Editing a minibinder against guanine deaminase

The target was guanine deaminase from Bacillaceae, an enzyme that converts guanine to xanthine. Its binding site consisted mainly of the N-terminal helix and a neighbouring strand, against which a 64-residue minibinder laid two helices. All structures and binding effects described here were computed, and none was measured.

Target sequence, possibly one domain of the enzyme: MHEFFLHHAIHLAVQNVKENGGPFGAVITKNNQIIAEGVNKVTSNLDPTAHAEVMAIRQACYSLQTFELKDCILYSSCEPCPMCLGAIYWARIPTVYFAADRKDAAAIHFDDEFIYREVQLDPANRTLPFIHLPLVNSLQPFINWSKKVDRTHY

Starting binder: DERRRRFRDILDVALQLIRFYKERGLDPEEVVYDFLEEVLNIEEILDEEDREEIEEKVKEALNQ

Predicted starting complex, target first:
Amino acid sequence: MHEFFLHHAIHLAVQNVKENGGPFGAVITKNNQIIAEGVNKVTSNLDPTAHAEVMAIRQACYSLQTFELKDCILYSSCEPCPMCLGAIYWARIPTVYFAADRKDAAAIHFDDEFIYREVQLDPANRTLPFIHLPLVNSLQPFINWSKKVDRTHY
Amino acid sequence: DERRRRFRDILDVALQLIRFYKERGLDPEEVVYDFLEEVLNIEEILDEEDREEIEEKVKEALNQ
């Protein structure tokens, strides 16, 4: 059954190319039922985060009226990039199937190897500066959150 | 048993695609037939009677 959901994710990717989007598709299931689809909408939405996986997660959460996908499976036409990996973890998705790998994507100029290397580096050694400016009030949002009785934990 | 499972899995996903697209006000016909064409072209276990039954059930579901 998993292979057929993955076939559908690949089909979505192929169709998205015809529609001038990136060659990526995703499907999310719950209890072996398709509940969401995603395709790359980066150029059409002017949104660099609109990868197939992120779009599918957003649609699934809206459809299920929740922010956690603990009982879901994600099928991606291609190995998720580091951004999408983070989104999948925050969504609490326990299992991901993928078809093409990151080397296949790199061969057509969707190369995330730089990001993988940079994440592993100490912040001081990265090419993107992360500058820490400690401020006296930096903890205030966390203090207010901790005191908020009706907060939604996540 | 493997043949019966493959039959059920392919049909189930095809019917899910029909339901998923219909529920969203979208035409499922092209998507479901593209799915079947891709999957059945590489399928080695199912015979012609299985393929005909899948196509018949999909056609019935599309017409509902």
């Amino acid at each position: 059954m998993h292979e057929f959901f993955l076939h559908h994710a690949i089909h979505l990717a192929v169709q998205n190319v015809k529609e001038n989007g990136g060659p990526f598709g995703a499907v999310i299931t719950k209890n072996n039922q398709i509940i969401a689809e995603g395709v790359n909408k980066v150029t059409s939405n002017l949104d660099p985060t609109a990868h197939a996986e992120v779009m599918a997660i957003r649609q699934a959460c809206y459809s299920l009226q929740t922010f956690e996908l603990k009982d879901c499976i994600l099928y991606s036409s291609c190995e998720p990039c580091p951004m999408c990996l983070g989104a999948i973890y925050w969504a609490r998705i326990p299992t991901v199937y993928f078809a093409a790998d990151r080397k296949d994507a790199a061969a057509i100029h969707f190369d995330d190897e730089f990001i993988y290397r940079e994440v592993q580096l100490d912040p001081a050694n990265r090419t993107l500066p992360f500058i820490h400016l400690p401020l006296v009030n930096s903890l205030q949002p966390f203090i207010n959150w901790s005191k908020k009785v009706d907060r939604t934990h996540y | 048993d493997e043949r019966r499972r493959r039959f059920r899995d392919i049909l189930d996903v095809a019917l899910q695609l029909i339901r998923f697209y219909k529920e969203r006000g979208l035409d499922p016909e092209e998507v479901v037939y593209d799915f079947l064409e891709e999957v059945l072209n590489i399928e080695e276990i199912l015979d012609e009677e299985d393929r005909e039954e899948i196509e018949e059930k999909v056609k019935e579901a599309l017409n509902q």

Trial 1. F20→L, in the binder's first helix, weakened predicted binding. Phenylalanine had lain along the target strand from I34 to E37, whereas leucine reached only E37. Binder R24 gained polar contacts with target E37 and Q59, but these apparently could not make up for the broad ring.

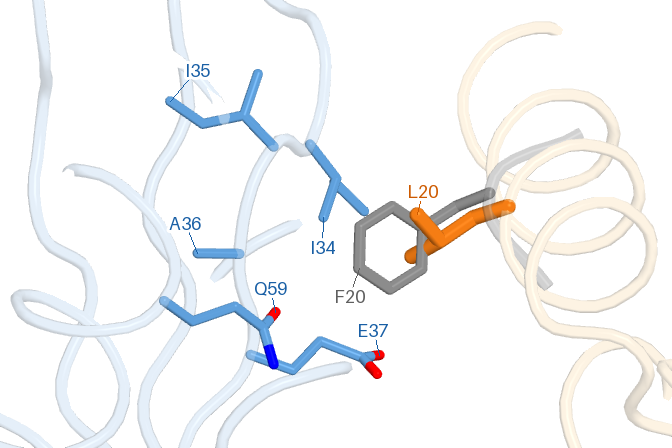
F20→L beside target I34 to E37, with the old side chain in gray, the new one in orange and target residues in blue. Dashes in these pictures mark polar contacts in a single prediction; only those that persist from model to model count as bonds in the text.

Trial 2. D9→E, also in the first helix, left predicted binding about unchanged. Both acids hydrogen-bonded to the backbone of target M1 and rested against M1 and F4, though glutamate came near the like charge of target E3. Aspartate stayed.

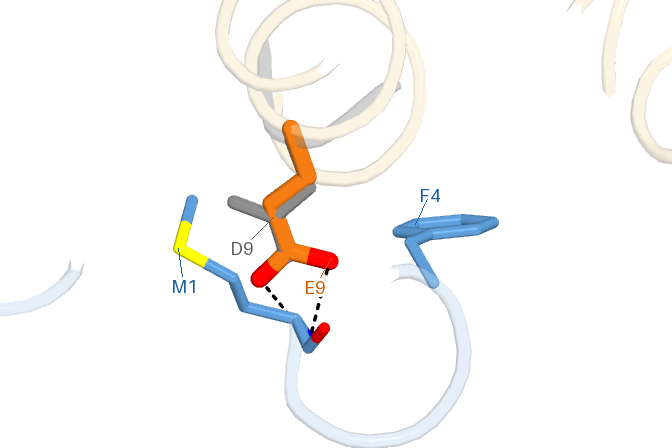
D9→E with target M1 and F4.

Trial 3. V31→L, in the second helix, ranked about level with the start and was not kept. Valine had grazed target H8 and H11, and leucine settled against H8. Gains nearby may have been offset by losses, including the salt bridge from binder R6 to target E3.

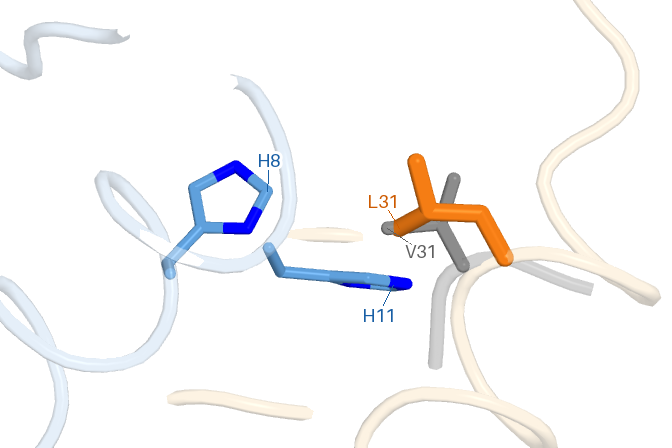
V31→L with target H8 and H11.

Trial 4. D9→Y and D12→I together ranked far lower. Both aspartates had touched target M1, with D9 bonding to its backbone. The edited binder could not be placed reliably, so neither the cause nor the share of each edit was clear.

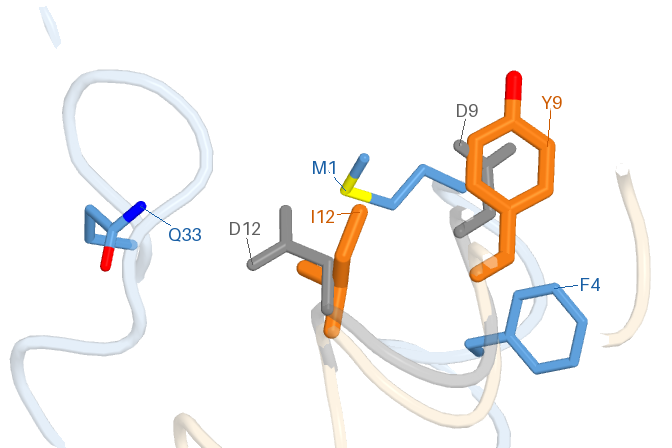
D9→Y and D12→I near target M1, F4 and Q33.

Trial 5. With L17→F in the first helix, predicted binding was much weaker. Leucine had touched both H8 on the target helix and I34 on the strand. The prediction gave no dependable arrangement for the variant, leaving no new contacts to explain the drop.

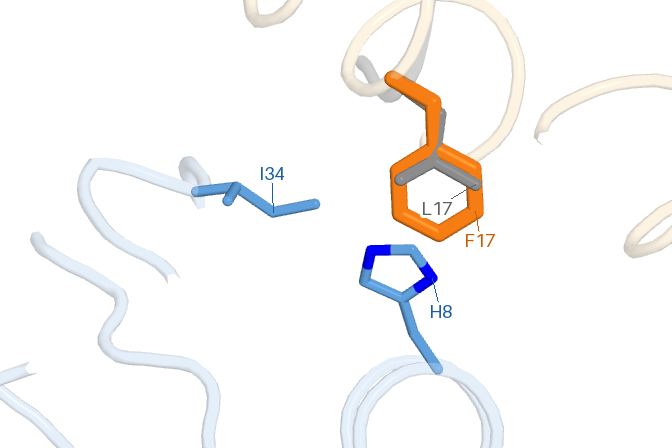
L17→F with target H8 and I34.

Trial 6. D9→L combined with V31→L reduced predicted binding. Binder L9 still touched target M1 and F4, but its hydrocarbon side chain could not bond to the M1 backbone. Binder L31 lay against target H8 and H11. Since V31→L alone had been neutral, the lost hydrogen bond was a plausible cause.

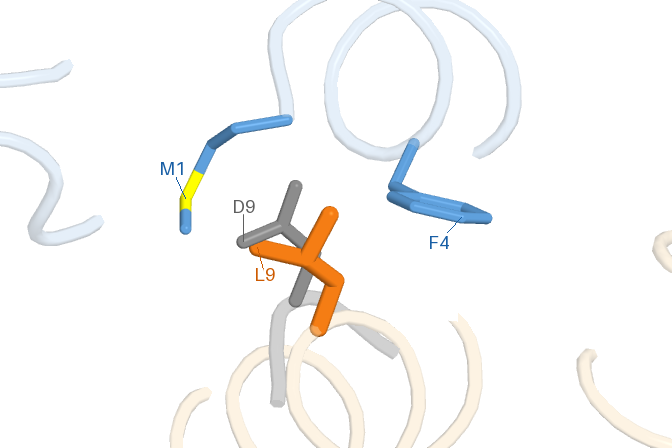
D9→L with target M1 and F4.

Trial 7. Y21→I, in the first helix, came out far behind in the prediction. Tyrosine had leaned on target E37 and hydrogen-bonded to it. Isoleucine's shorter reach and lack of a hydroxyl may have mattered, although the modelled complex was too uncertain to show this.

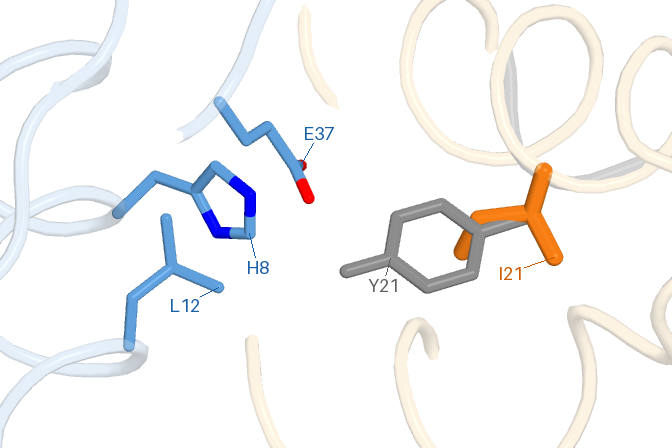
Y21→I near target H8, L12 and E37.

Trial 8. F20→K was expected to hurt binding greatly. No trustworthy placement emerged for the variant. Lysine, like leucine before it, removed the flat ring covering target I34 to E37, which suggested that this stretch favored an aromatic partner. The start remained the best design so far.

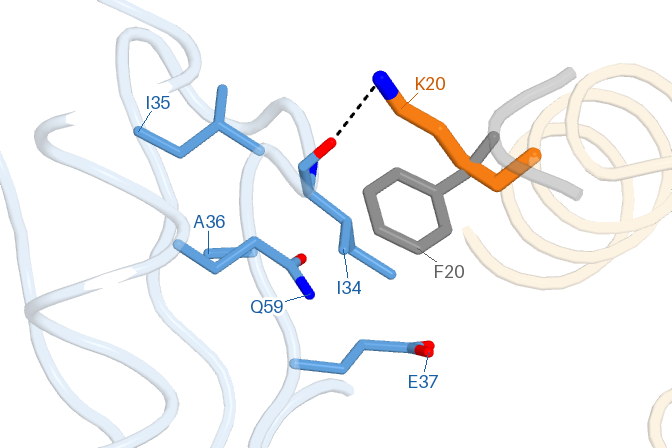
F20→K beside target I34 to E37.

Trial 9. R24→Q in the first helix and E38→F in the second improved predicted binding. Arginine had only brushed target I35 and S63, whereas glutamine hydrogen-bonded to target Q59. Glutamate had scarcely reached target H7 and H11, whereas phenylalanine packed against target I10 and H11, a surface suited to a nonpolar ring. Either edit could have supplied the gain, and both were carried forward.

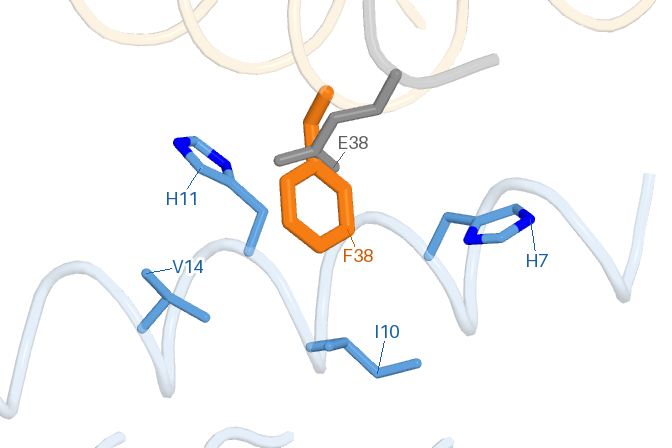
E38→F with target H7, I10, H11 and V14.

Trial 10. I10→T and R19→Y, both in the binder's first helix, ranked lower than the best design so far. Threonine preserved the contact with target F4, though with a smaller, more polar side chain. Tyrosine lost arginine's hydrogen bond to target Q33 and found no lasting partner. The two effects could not be separated.

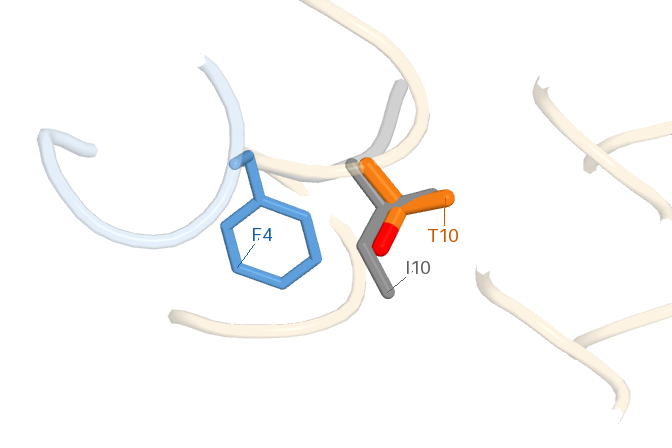
Binder I10→T with target F4.

Trial 11. Predicted binding was weaker with Y21→S. Serine retained a hydroxyl but lost both the hydrogen bond and the packing with target E37. Taken with the isoleucine result, this suggested that the position needed a hydrogen-bond donor held far out from the helix, as on tyrosine's ring.

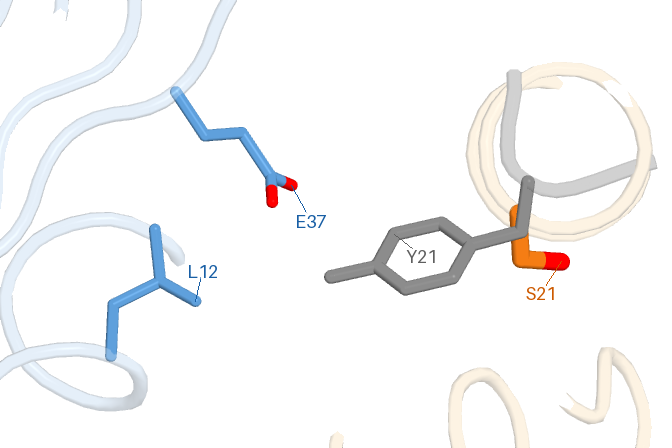
Y21→S with target L12 and E37.

Trial 12. D9→E, now made alongside binder Q24 and F38, again left predicted binding essentially unchanged. Glutamate reproduced aspartate's bond to the target M1 backbone and its packing with M1 and F4. Either acid seemed adequate, and D9 was retained.

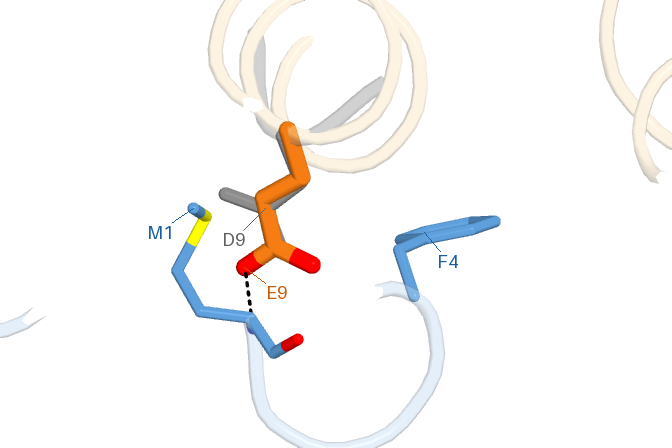
D9→E beside target M1 and F4.

Trial 13. L17→F, repeated on the design carrying Q24 and F38, ranked about the same and was not kept. The ring maintained leucine's contacts with target H8 and I34. Binder Y21 gained a hydrogen bond to target H8, while binder D9 lost its bond to target M1. The contrast with trial 5 suggested that tolerance for the ring depended on the rest of the binder.

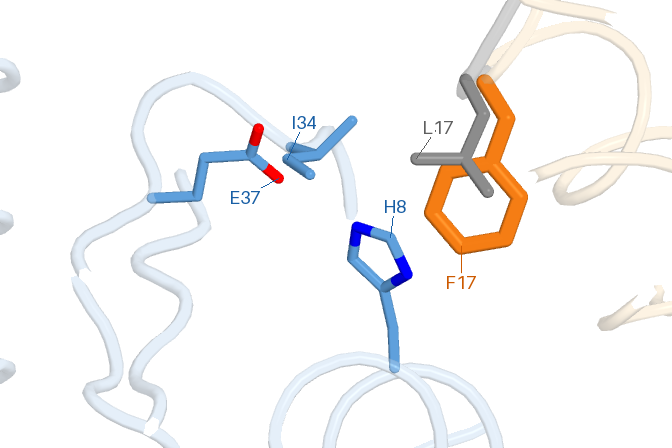
L17→F with target H8, I34 and E37.

Trial 14. R5→K in the first helix and F35→W in the second made little difference to predicted binding. Arginine had lacked a stable target partner, and lysine only skimmed target M1. Tryptophan spread over target F4, H8 and H11, where phenylalanine had touched H8, but binder D34 lost its contact with H11. Neither edit was adopted.

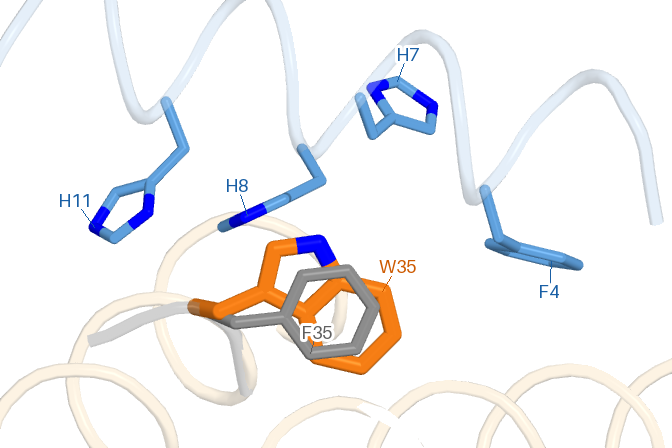
F35→W with target F4, H7, H8 and H11.

Trial 15. Q24→M came out behind in the prediction. Methionine, similar in size but lacking an amide, hardly touched target Q59, to which glutamine had hydrogen-bonded. That bond therefore probably contributed, although this did not settle how much of the gain in trial 9 came from each edit.

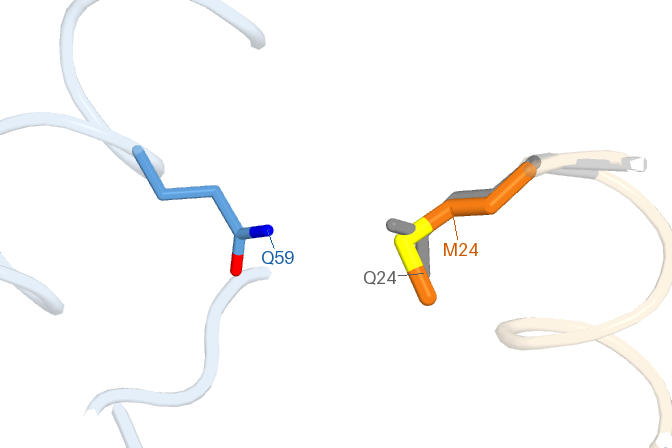
Q24→M with target Q59.

Trial 16. D34→S, in the second helix, made predicted binding stronger. Aspartate had simply rested against target H11, while serine kept that contact and hydrogen-bonded to both H11 and Q15. The backbone of binder F35 also bonded to target H11, and binder F38 reached target V14. The small, neutral side chain may have let the helices fit more closely, and the edit was carried forward.

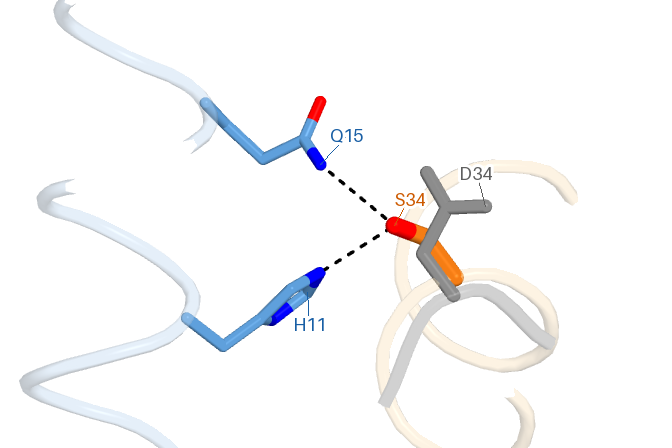
D34→S with target H11 and Q15.

Trial 17. F20→L, on the design carrying Q24, S34 and F38, greatly reduced predicted binding. Leucine touched target I35 and E37 but gave up I34 and A36. Binder L17 also lost target I34, and binder Q24 lost its bond to target Q59, suggesting that the ring had helped seat its neighbours.

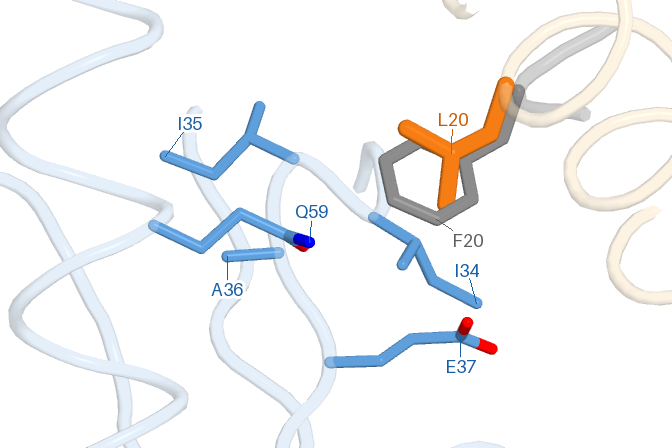
F20→L with target I34 to E37 and Q59.

The best design overall came from trial 16 and carried R24→Q, D34→S and E38→F. It ranked far higher than the start, and its interface was predicted with confidence.

Final binder: DERRRRFRDILDVALQLIRFYKEQGLDPEEVVYSFLEFVLNIEEILDEEDREEIEEKVKEALNQ

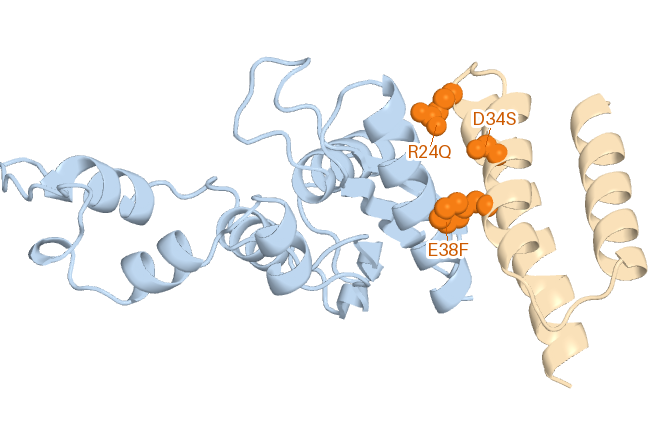
The final complex, with the target in pale blue, the binder in pale orange and side chains that differ from the start as orange spheres.

Along the target strand, the predictions favored two aromatic residues on the binder's first helix: F20 to cover target I34 to E37, and Y21 to hydrogen-bond to E37. They also favored an amide at binder position 24 for target Q59, and either acid at binder position 9 for the backbone of target M1. Binder V13 and Q16 made further contacts but were never varied.

Against the target helix, the favored design placed a small hydroxyl side chain at binder position 34, facing target H11 and Q15. It also placed a nonpolar ring at binder position 38, over target I10, H11 and V14, though that edit was never tested alone. Extra bulk at binder positions 17, 31 and 35 brought no predicted gain, and leucine was the safer choice at 17. Above all, the predictions argued against removing the rings at binder positions 20 and 21, or trading the hydrogen-bonding side chains at 9 and 24 for hydrophobic ones.